Binding this site on the HPr family phosphocarrier protein from Alphaproteobacteria means covering a mixed surface. Leucine and methionine side chains project from a helix, beside loops rich in alanine and a scattering of polar and charged groups. A binder has to bury the greasy parts snugly without depriving the polar ones of partners or water.

Target sequence: MAAVTIQTGALGIKKKVLVTNARGLHARAAAKVVKLSEQFQCDITVRHGDQSASGKSMLDLLMLAATPGSEIEIEAHGADAVNAVDALAALVTRKFDEE

Starting nanobody (VHH): QVQLVESGGGLVQAGGSLRLSCAASGSISGIYITGWYRQAPGKQRELVATILSGGSTSYADSVKGRFTISRDNAKNTVYLQMNSLKPEDTAVYYCRHVQFDDYFVVGYWGQGTQVTVSS

Predicted structure:
């Protein structure tokens, strides 16, 4: 009987997180997202509604216009995708270290 | 708050041109990005072109060389000049305006204007 192996390392990983800081995904918050995203070697996408943005593009992130109360989805694909999603979700959850 | 009114859509034959307008009114402040999105039936909304308050522009690959985004600051209006139109350009076109600074971000959508390119 073959062993069942769950392969999650290279697969796309998604996590939904609520933007709860008072200012939303403004310029300084977006800059922190970019800075953190650049530490990982994977494709990072942030979604809000019908829109998506590269986690490594400040302009793309600002176009999401994610205000307080927005639900965003962080998706990463690549070898360090789990670490990237966890780190980015934690950054959002701790309100981008602004409060 | 900002209101956006789109105009200029319509029916045009392939190879033709249209100019879309997005007139913005209300409390426009700070640094902002204005852009055009489009959505064809059954497809996701895609970004077509952007212009920053400082004037820098960006385009989707599918429209480079055919579409030009510009702004008239006196009229607070952003234009999308669409040349060499193809049936694939048929979509509802939406104006998007996002204002931001170190302390806030807010975005607005227009109502959409239909562009139909006949073969």

All structures and outcomes here were computed, and none was measured. Residues are numbered sequentially along each chain, not by an antibody scheme. Each step altered the best design so far, called the incumbent, and was judged against it.

## Step 1: Gly107Pro

Gly107, in the binder's CDR3, only grazed the target's Ala65. Gly107Pro was expected to reduce affinity sharply, so the starting design remained the incumbent. The variant could not be placed reliably on the target. Glycine takes up minimal room and allows unusual backbone angles, and either property may have been needed here.

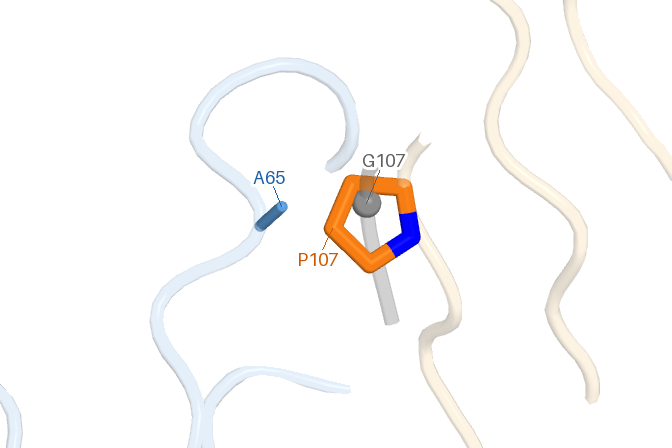
Gly107Pro near the target's Ala65, with the old side chain in gray, the new one in orange and target residues in blue. These views use one predicted model apiece and draw its polar contacts as dashes; some don't hold up in repeat predictions, and the text doesn't count them.

## Step 2: Asp101Thr/Phe104Gly

Both changes fell in CDR3, where Asp101 shared a backbone-to-backbone hydrogen bond with the target's Ala27 and Phe104 brushed its Arg23 and His26. The pair was predicted to be beneficial and was carried forward.

Thr101 had no consistent partner, and Gly104 only skimmed Arg23. Elsewhere, the binder's Ile33, Tyr37 and Leu47 gained packing with the target's Leu62, Gln51 and Asp60, respectively. Hydrogen bonds from the binder's Tyr37 and Arg96 to Gln51 disappeared, as did the backbone bond between its Asp102 and His26. The binder may have settled closer to the helix, though neither change could be credited alone.

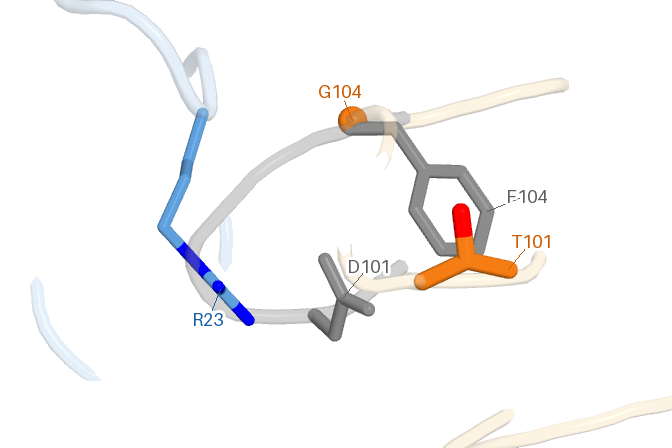
Asp101Thr/Phe104Gly near the target's Arg23, with the old binder laid onto the new pose.

## Step 3: Ser56Met

In CDR2, Ser56 made only slight contact with the target's Leu59. The Ser56Met variant was expected to be a stronger binder and became the incumbent. Met56 lay against Leu59, probably because its long, flexible, nonpolar side chain could cover a surface that the short, polar serine hardly reached.

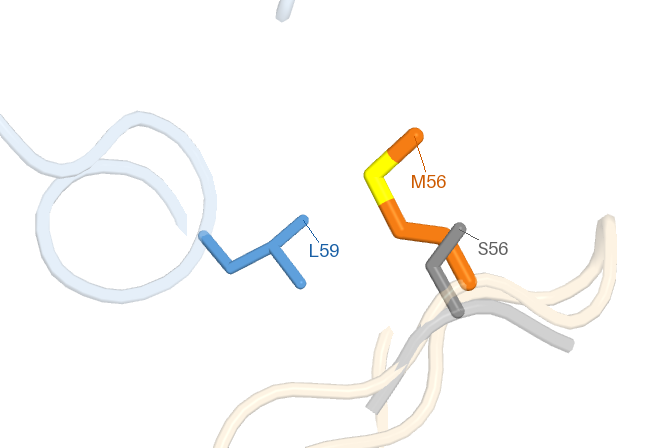
Ser56Met beside the target's Leu59.

## Step 4: Ile33Ala

Ile33 of CDR1 rested against Leu59, Leu62 and Met63 on the target's helix. Ile33Ala was expected to reduce affinity and was dropped.

Ala33 kept just a light touch on Met63. The binder's Thr50 gained contact with Leu59, but its Leu52 lost that contact and its Tyr37 left Gln51. Trimming isoleucine to a methyl group likely left a hollow over the hydrophobic patch.

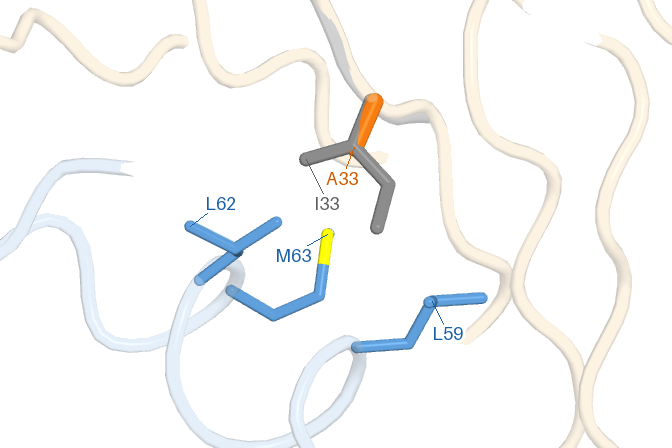
Ile33Ala with the target's Leu59, Leu62 and Met63.

## Step 5: Leu52Met

Leu52 in CDR2 leaned on the target's Leu59. Replacing it with methionine was predicted to be deleterious, and leucine stayed. Met52 reached both Leu59 and Leu62, so the contacts did not explain the loss. Leucine's particular shape may have fitted better, and touching more of the target was evidently no guarantee of improvement.

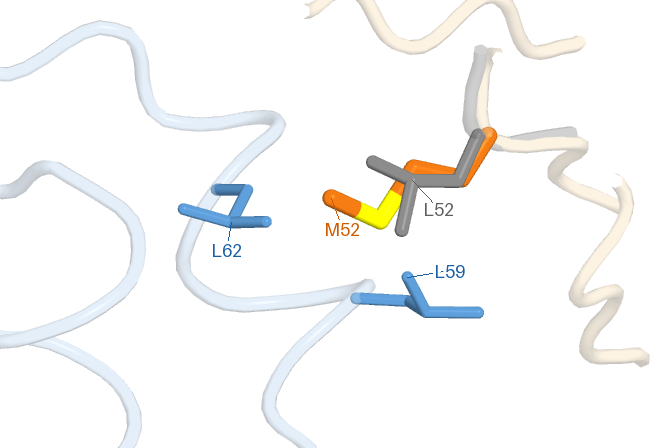
Leu52Met with the target's Leu59 and Leu62.

## Step 6: Ile33Ala/Gly104Tyr

This step altered Ile33, seated on the target's Leu59, Leu62 and Met63, together with Gly104, which lightly met its Ala22 and Arg23. The variant was expected to be a much weaker binder and was set aside.

Ala33 again only brushed Met63, the binder's Thr50 met Leu59, and its Tyr37 lost Gln51. Tyr104 found no lasting partner. Because Ile33Ala alone had cost less, the tyrosine probably added to the penalty, perhaps by restoring bulk that this loop could not use.

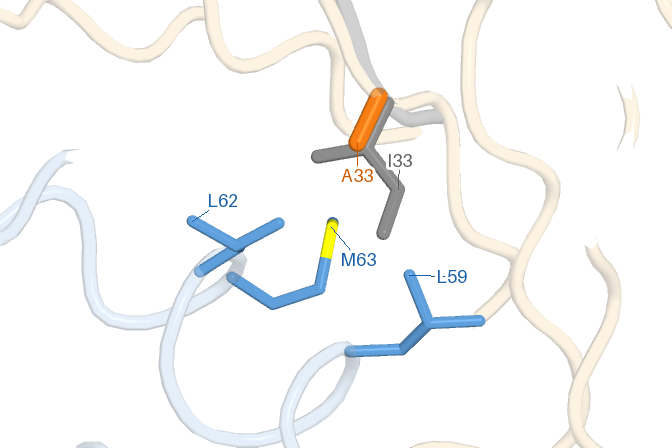
The Ile33Ala change of this pair, with the target's Leu59, Leu62 and Met63.

## Step 7: Gly107Ile

The binder's Gly107, at the fringe of the target's Ala65, was exchanged for isoleucine. The change was predicted to be strongly deleterious and was not kept. No dependable binding arrangement emerged. A hydrophobic group might seem a good neighbor for alanine, but this branched one may have crowded the site or restricted the loop.

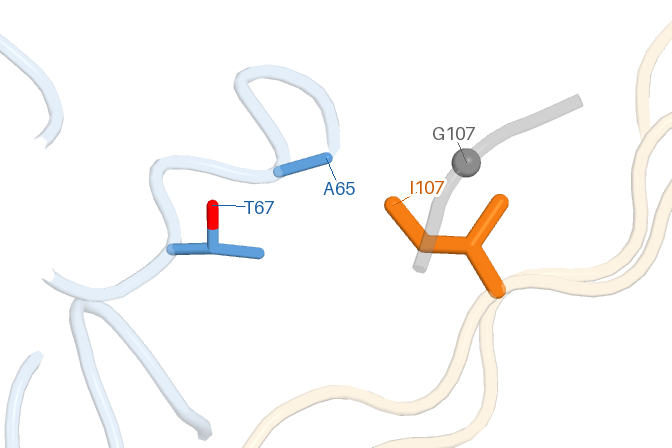
Gly107Ile near the target's Ala65 and Thr67.

## Step 8: Ser58Tyr

Ser58 of CDR2 sat against the target's Leu59. Ser58Tyr was expected to reduce affinity substantially, leaving the incumbent in place.

Tyr58 still met Leu59, and the binder's Tyr37 regained its hydrogen bond to Gln51. However, the binder's Leu47 lost the target's Asp60 and Met63, and its Thr50 also lost Met63. The large ring plausibly propped this side of the binder away from the helix.

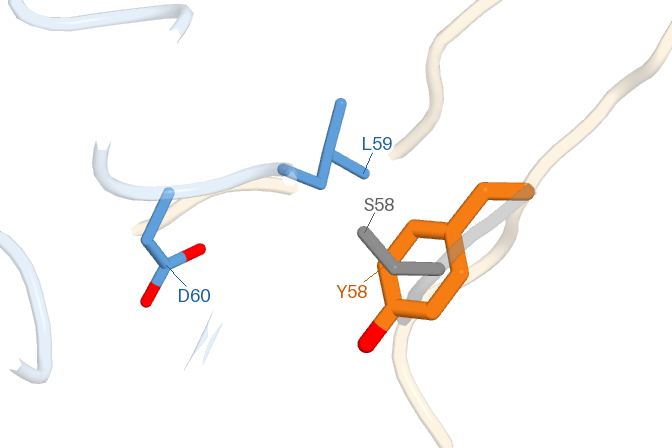
Ser58Tyr with the target's Leu59 and Asp60.

## Step 9: Gly107Glu

Here the binder's Gly107, with its faint contact to the target's Ala65, became glutamate. A far weaker binder was expected, and the variant was discarded. Its position on the target was uncertain. Since uncharged replacements had fared similarly, losing glycine seemed a better explanation than gaining a charge.

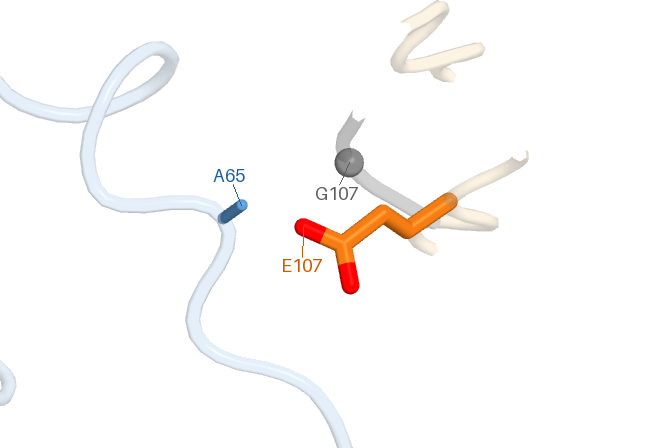
Gly107Glu near the target's Ala65.

## Step 10: Gly35Asp/Leu52Ser

Gly35 in CDR1 lay just within reach of the target's Met63, while Leu52 in CDR2 contacted its Leu59. Together the changes were predicted to be highly deleterious, and neither was retained.

No trustworthy complex was obtained. Aspartate could have forced a charge into a tight, greasy space, and serine could have uncovered Leu59, but their effects could not be separated.

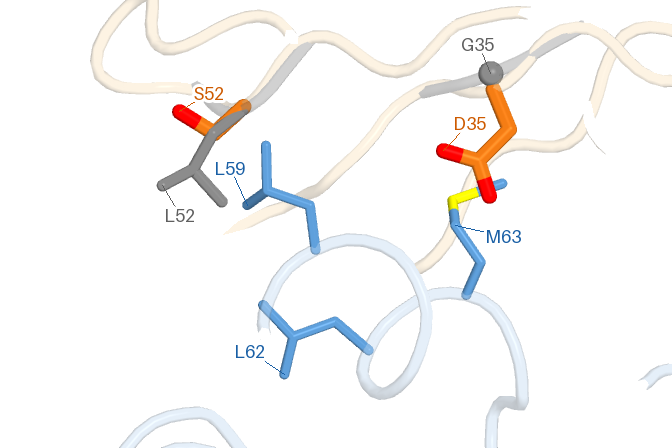
Gly35Asp/Leu52Ser laid onto the earlier pose, with the target's Leu59, Leu62 and Met63.

## Step 11: Phe100Leu/Thr101Ser

In CDR3, Phe100 bridged the target's His26 and Leu62, and Thr101 glanced off its Arg23. The pair was expected to reduce affinity greatly, so the incumbent stood.

Leu100 held Leu62 but not His26, and Ser101 had no regular contact. Farther away, the binder's Met56 and Ser58 lost Leu59 and its Tyr37 lost Gln51. The aromatic ring may have helped to orient the whole binder, although the serine could have shared responsibility.

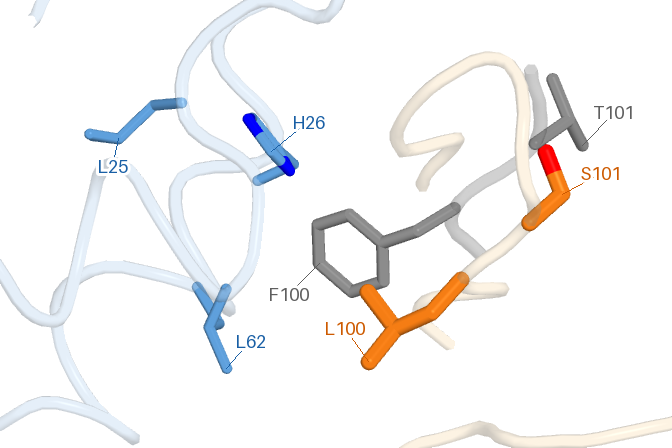
Phe100Leu/Thr101Ser with the target's Leu25, His26 and Leu62.

## Step 12: Gly107Tyr

Tyrosine took the place of the binder's Gly107, which scarcely met the target's Ala65. This was predicted to be severely deleterious, and glycine was retained. The model gave no convincing placement. With cyclic, branched, acidic and aromatic replacements all behaving alike, the position appeared to need glycine's small size or backbone freedom.

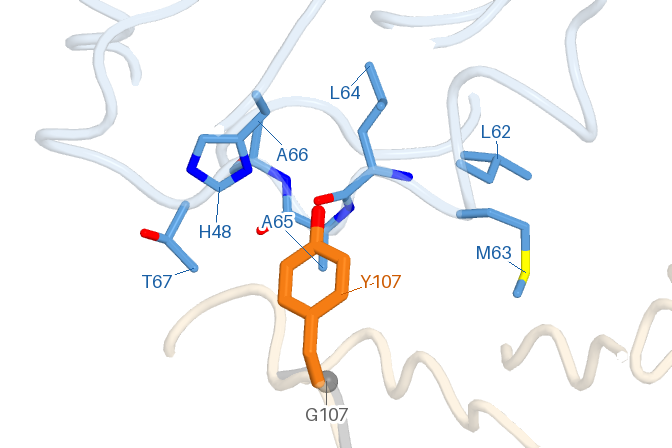
Gly107Tyr laid onto the earlier pose, with the target's His48 and its stretch from Leu62 to Thr67.

## Step 13: Arg96Leu

Arg96, at the base of CDR3, lay along the target's Met63 and hydrogen-bonded to its backbone. The Arg96Leu variant was expected to be a much weaker binder and was rejected. It had no well-defined position on the target. Leucine offers hydrocarbon but no side-chain donor, so the likely loss was arginine's reach to a backbone carbonyl near the end of the helix.

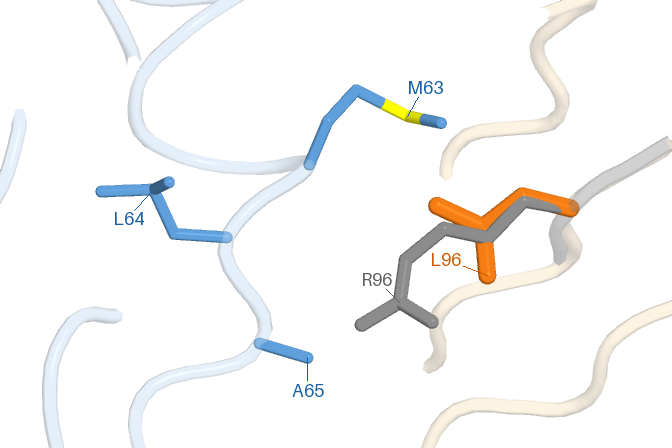
Arg96Leu laid onto the earlier pose, with the target's Met63, Leu64 and Ala65.

## Step 14: Leu52Ile/Phe100Arg

The binder's Leu52 covered part of the target's Leu59, and its Phe100 nestled against His26 and Leu62. A large reduction in affinity was expected from the two changes, which went no further.

The complex could not be modelled with confidence. Isoleucine branches closer to the backbone than leucine, while arginine swaps a flat, nonpolar ring for a positive charge near the target's Arg23. Either might have spoiled the fit.

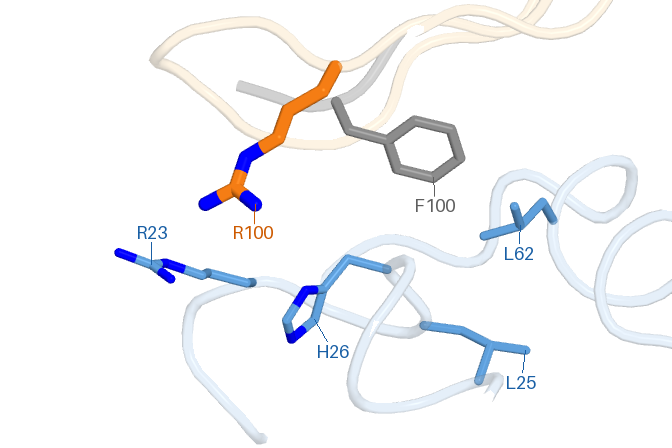
The Phe100Arg change of this pair, with the target's Arg23, Leu25, His26 and Leu62.

## Step 15: Met56Ile/Val105His

Met56 in CDR2 touched the target's Leu59, and Val105 in CDR3 rested on its Ala65 and Thr67. The combination was predicted to be strongly deleterious and was not adopted.

No reliable bound structure resulted. Isoleucine may have lacked methionine's reach, or histidine may have been too large and polar for the loop it faced; neither was tested alone.

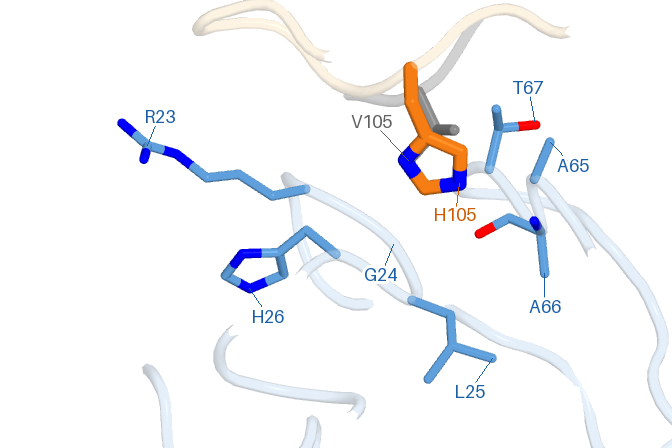
The Val105His change of this pair, with the target's Arg23 to His26 and Ala65 to Thr67.

## Step 16: Val105Pro

The binder's Val105, lying against the target's Ala65 and Thr67, was changed to proline. Val105Pro was expected to enhance affinity greatly and became the incumbent.

Pro105 kept those contacts and added Ala66, while the binder's Tyr37 lost its packing with Gln51. The compact, nonpolar ring probably suited this stretch of small side chains, and its constrained backbone may have held CDR3 in a binding-ready shape.

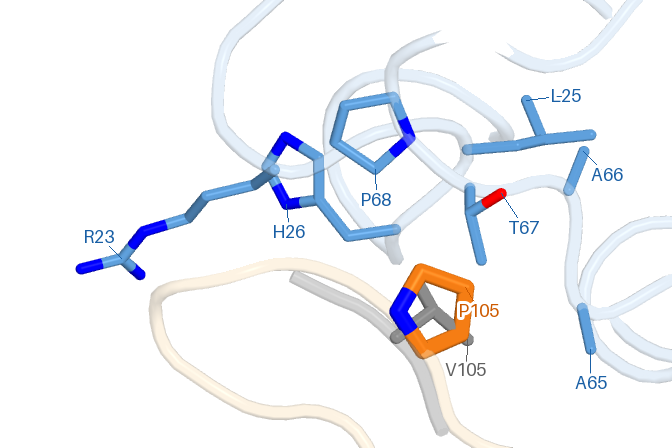
Val105Pro with the target's Arg23, Leu25, His26 and Ala65 to Pro68.

## The final design and what the target favors

The best design carried Ser56Met/Asp101Thr/Phe104Gly/Val105Pro. It was expected to be a far stronger binder than the starting nanobody, and its interface was modelled with confidence.

Final sequence: QVQLVESGGGLVQAGGSLRLSCAASGSISGIYITGWYRQAPGKQRELVATILSGGMTSYADSVKGRFTISRDNAKNTVYLQMNSLKPEDTAVYYCRHVQFTDYGPVGYWGQGTQVTVSS

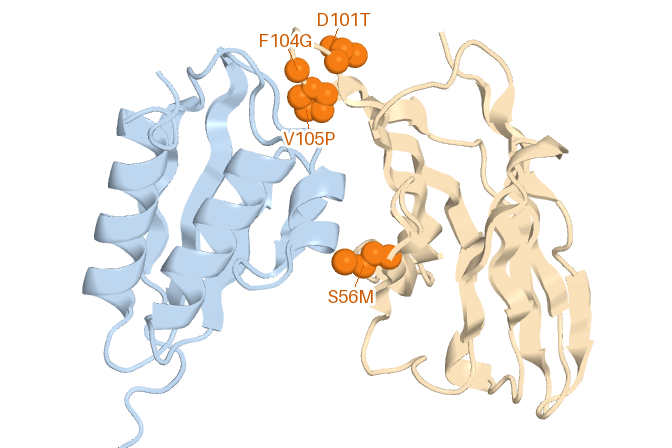
The final complex, with the target in pale blue, the binder in pale orange and side chains that differ from the start as orange spheres.

The predictions favored close, largely nonpolar coverage of the target's Leu59, Leu62 and Met63. The binder's Ile33 spanned that patch, with Leu52, flexible Met56 and small Ser58 around Leu59, and Tyr37, Leu47, Thr50 and Val98 around Met63. In CDR3, they favored Arg96 donating hydrogen bonds to the backbone of the target's Met63 and Leu64, and compact Pro105 against its Ala65 to Thr67. Aromatic Phe100 against His26 and Leu62 also looked worth keeping, though it was only changed in pairs. The binder's Asp102 formed a salt bridge with Arg23 and its Trp109 lay against Gln51, but neither was tested. Hydrogen bonds to Gln51 appeared dispensable.

The predictions argued against shrinking the binder's Ile33, replacing Leu52 even with methionine, removing the donor at 96, or putting a bulky ring at 58 or, less certainly, 104. Most consistently, they favored leaving Gly107 alone, even though it hardly touched the target.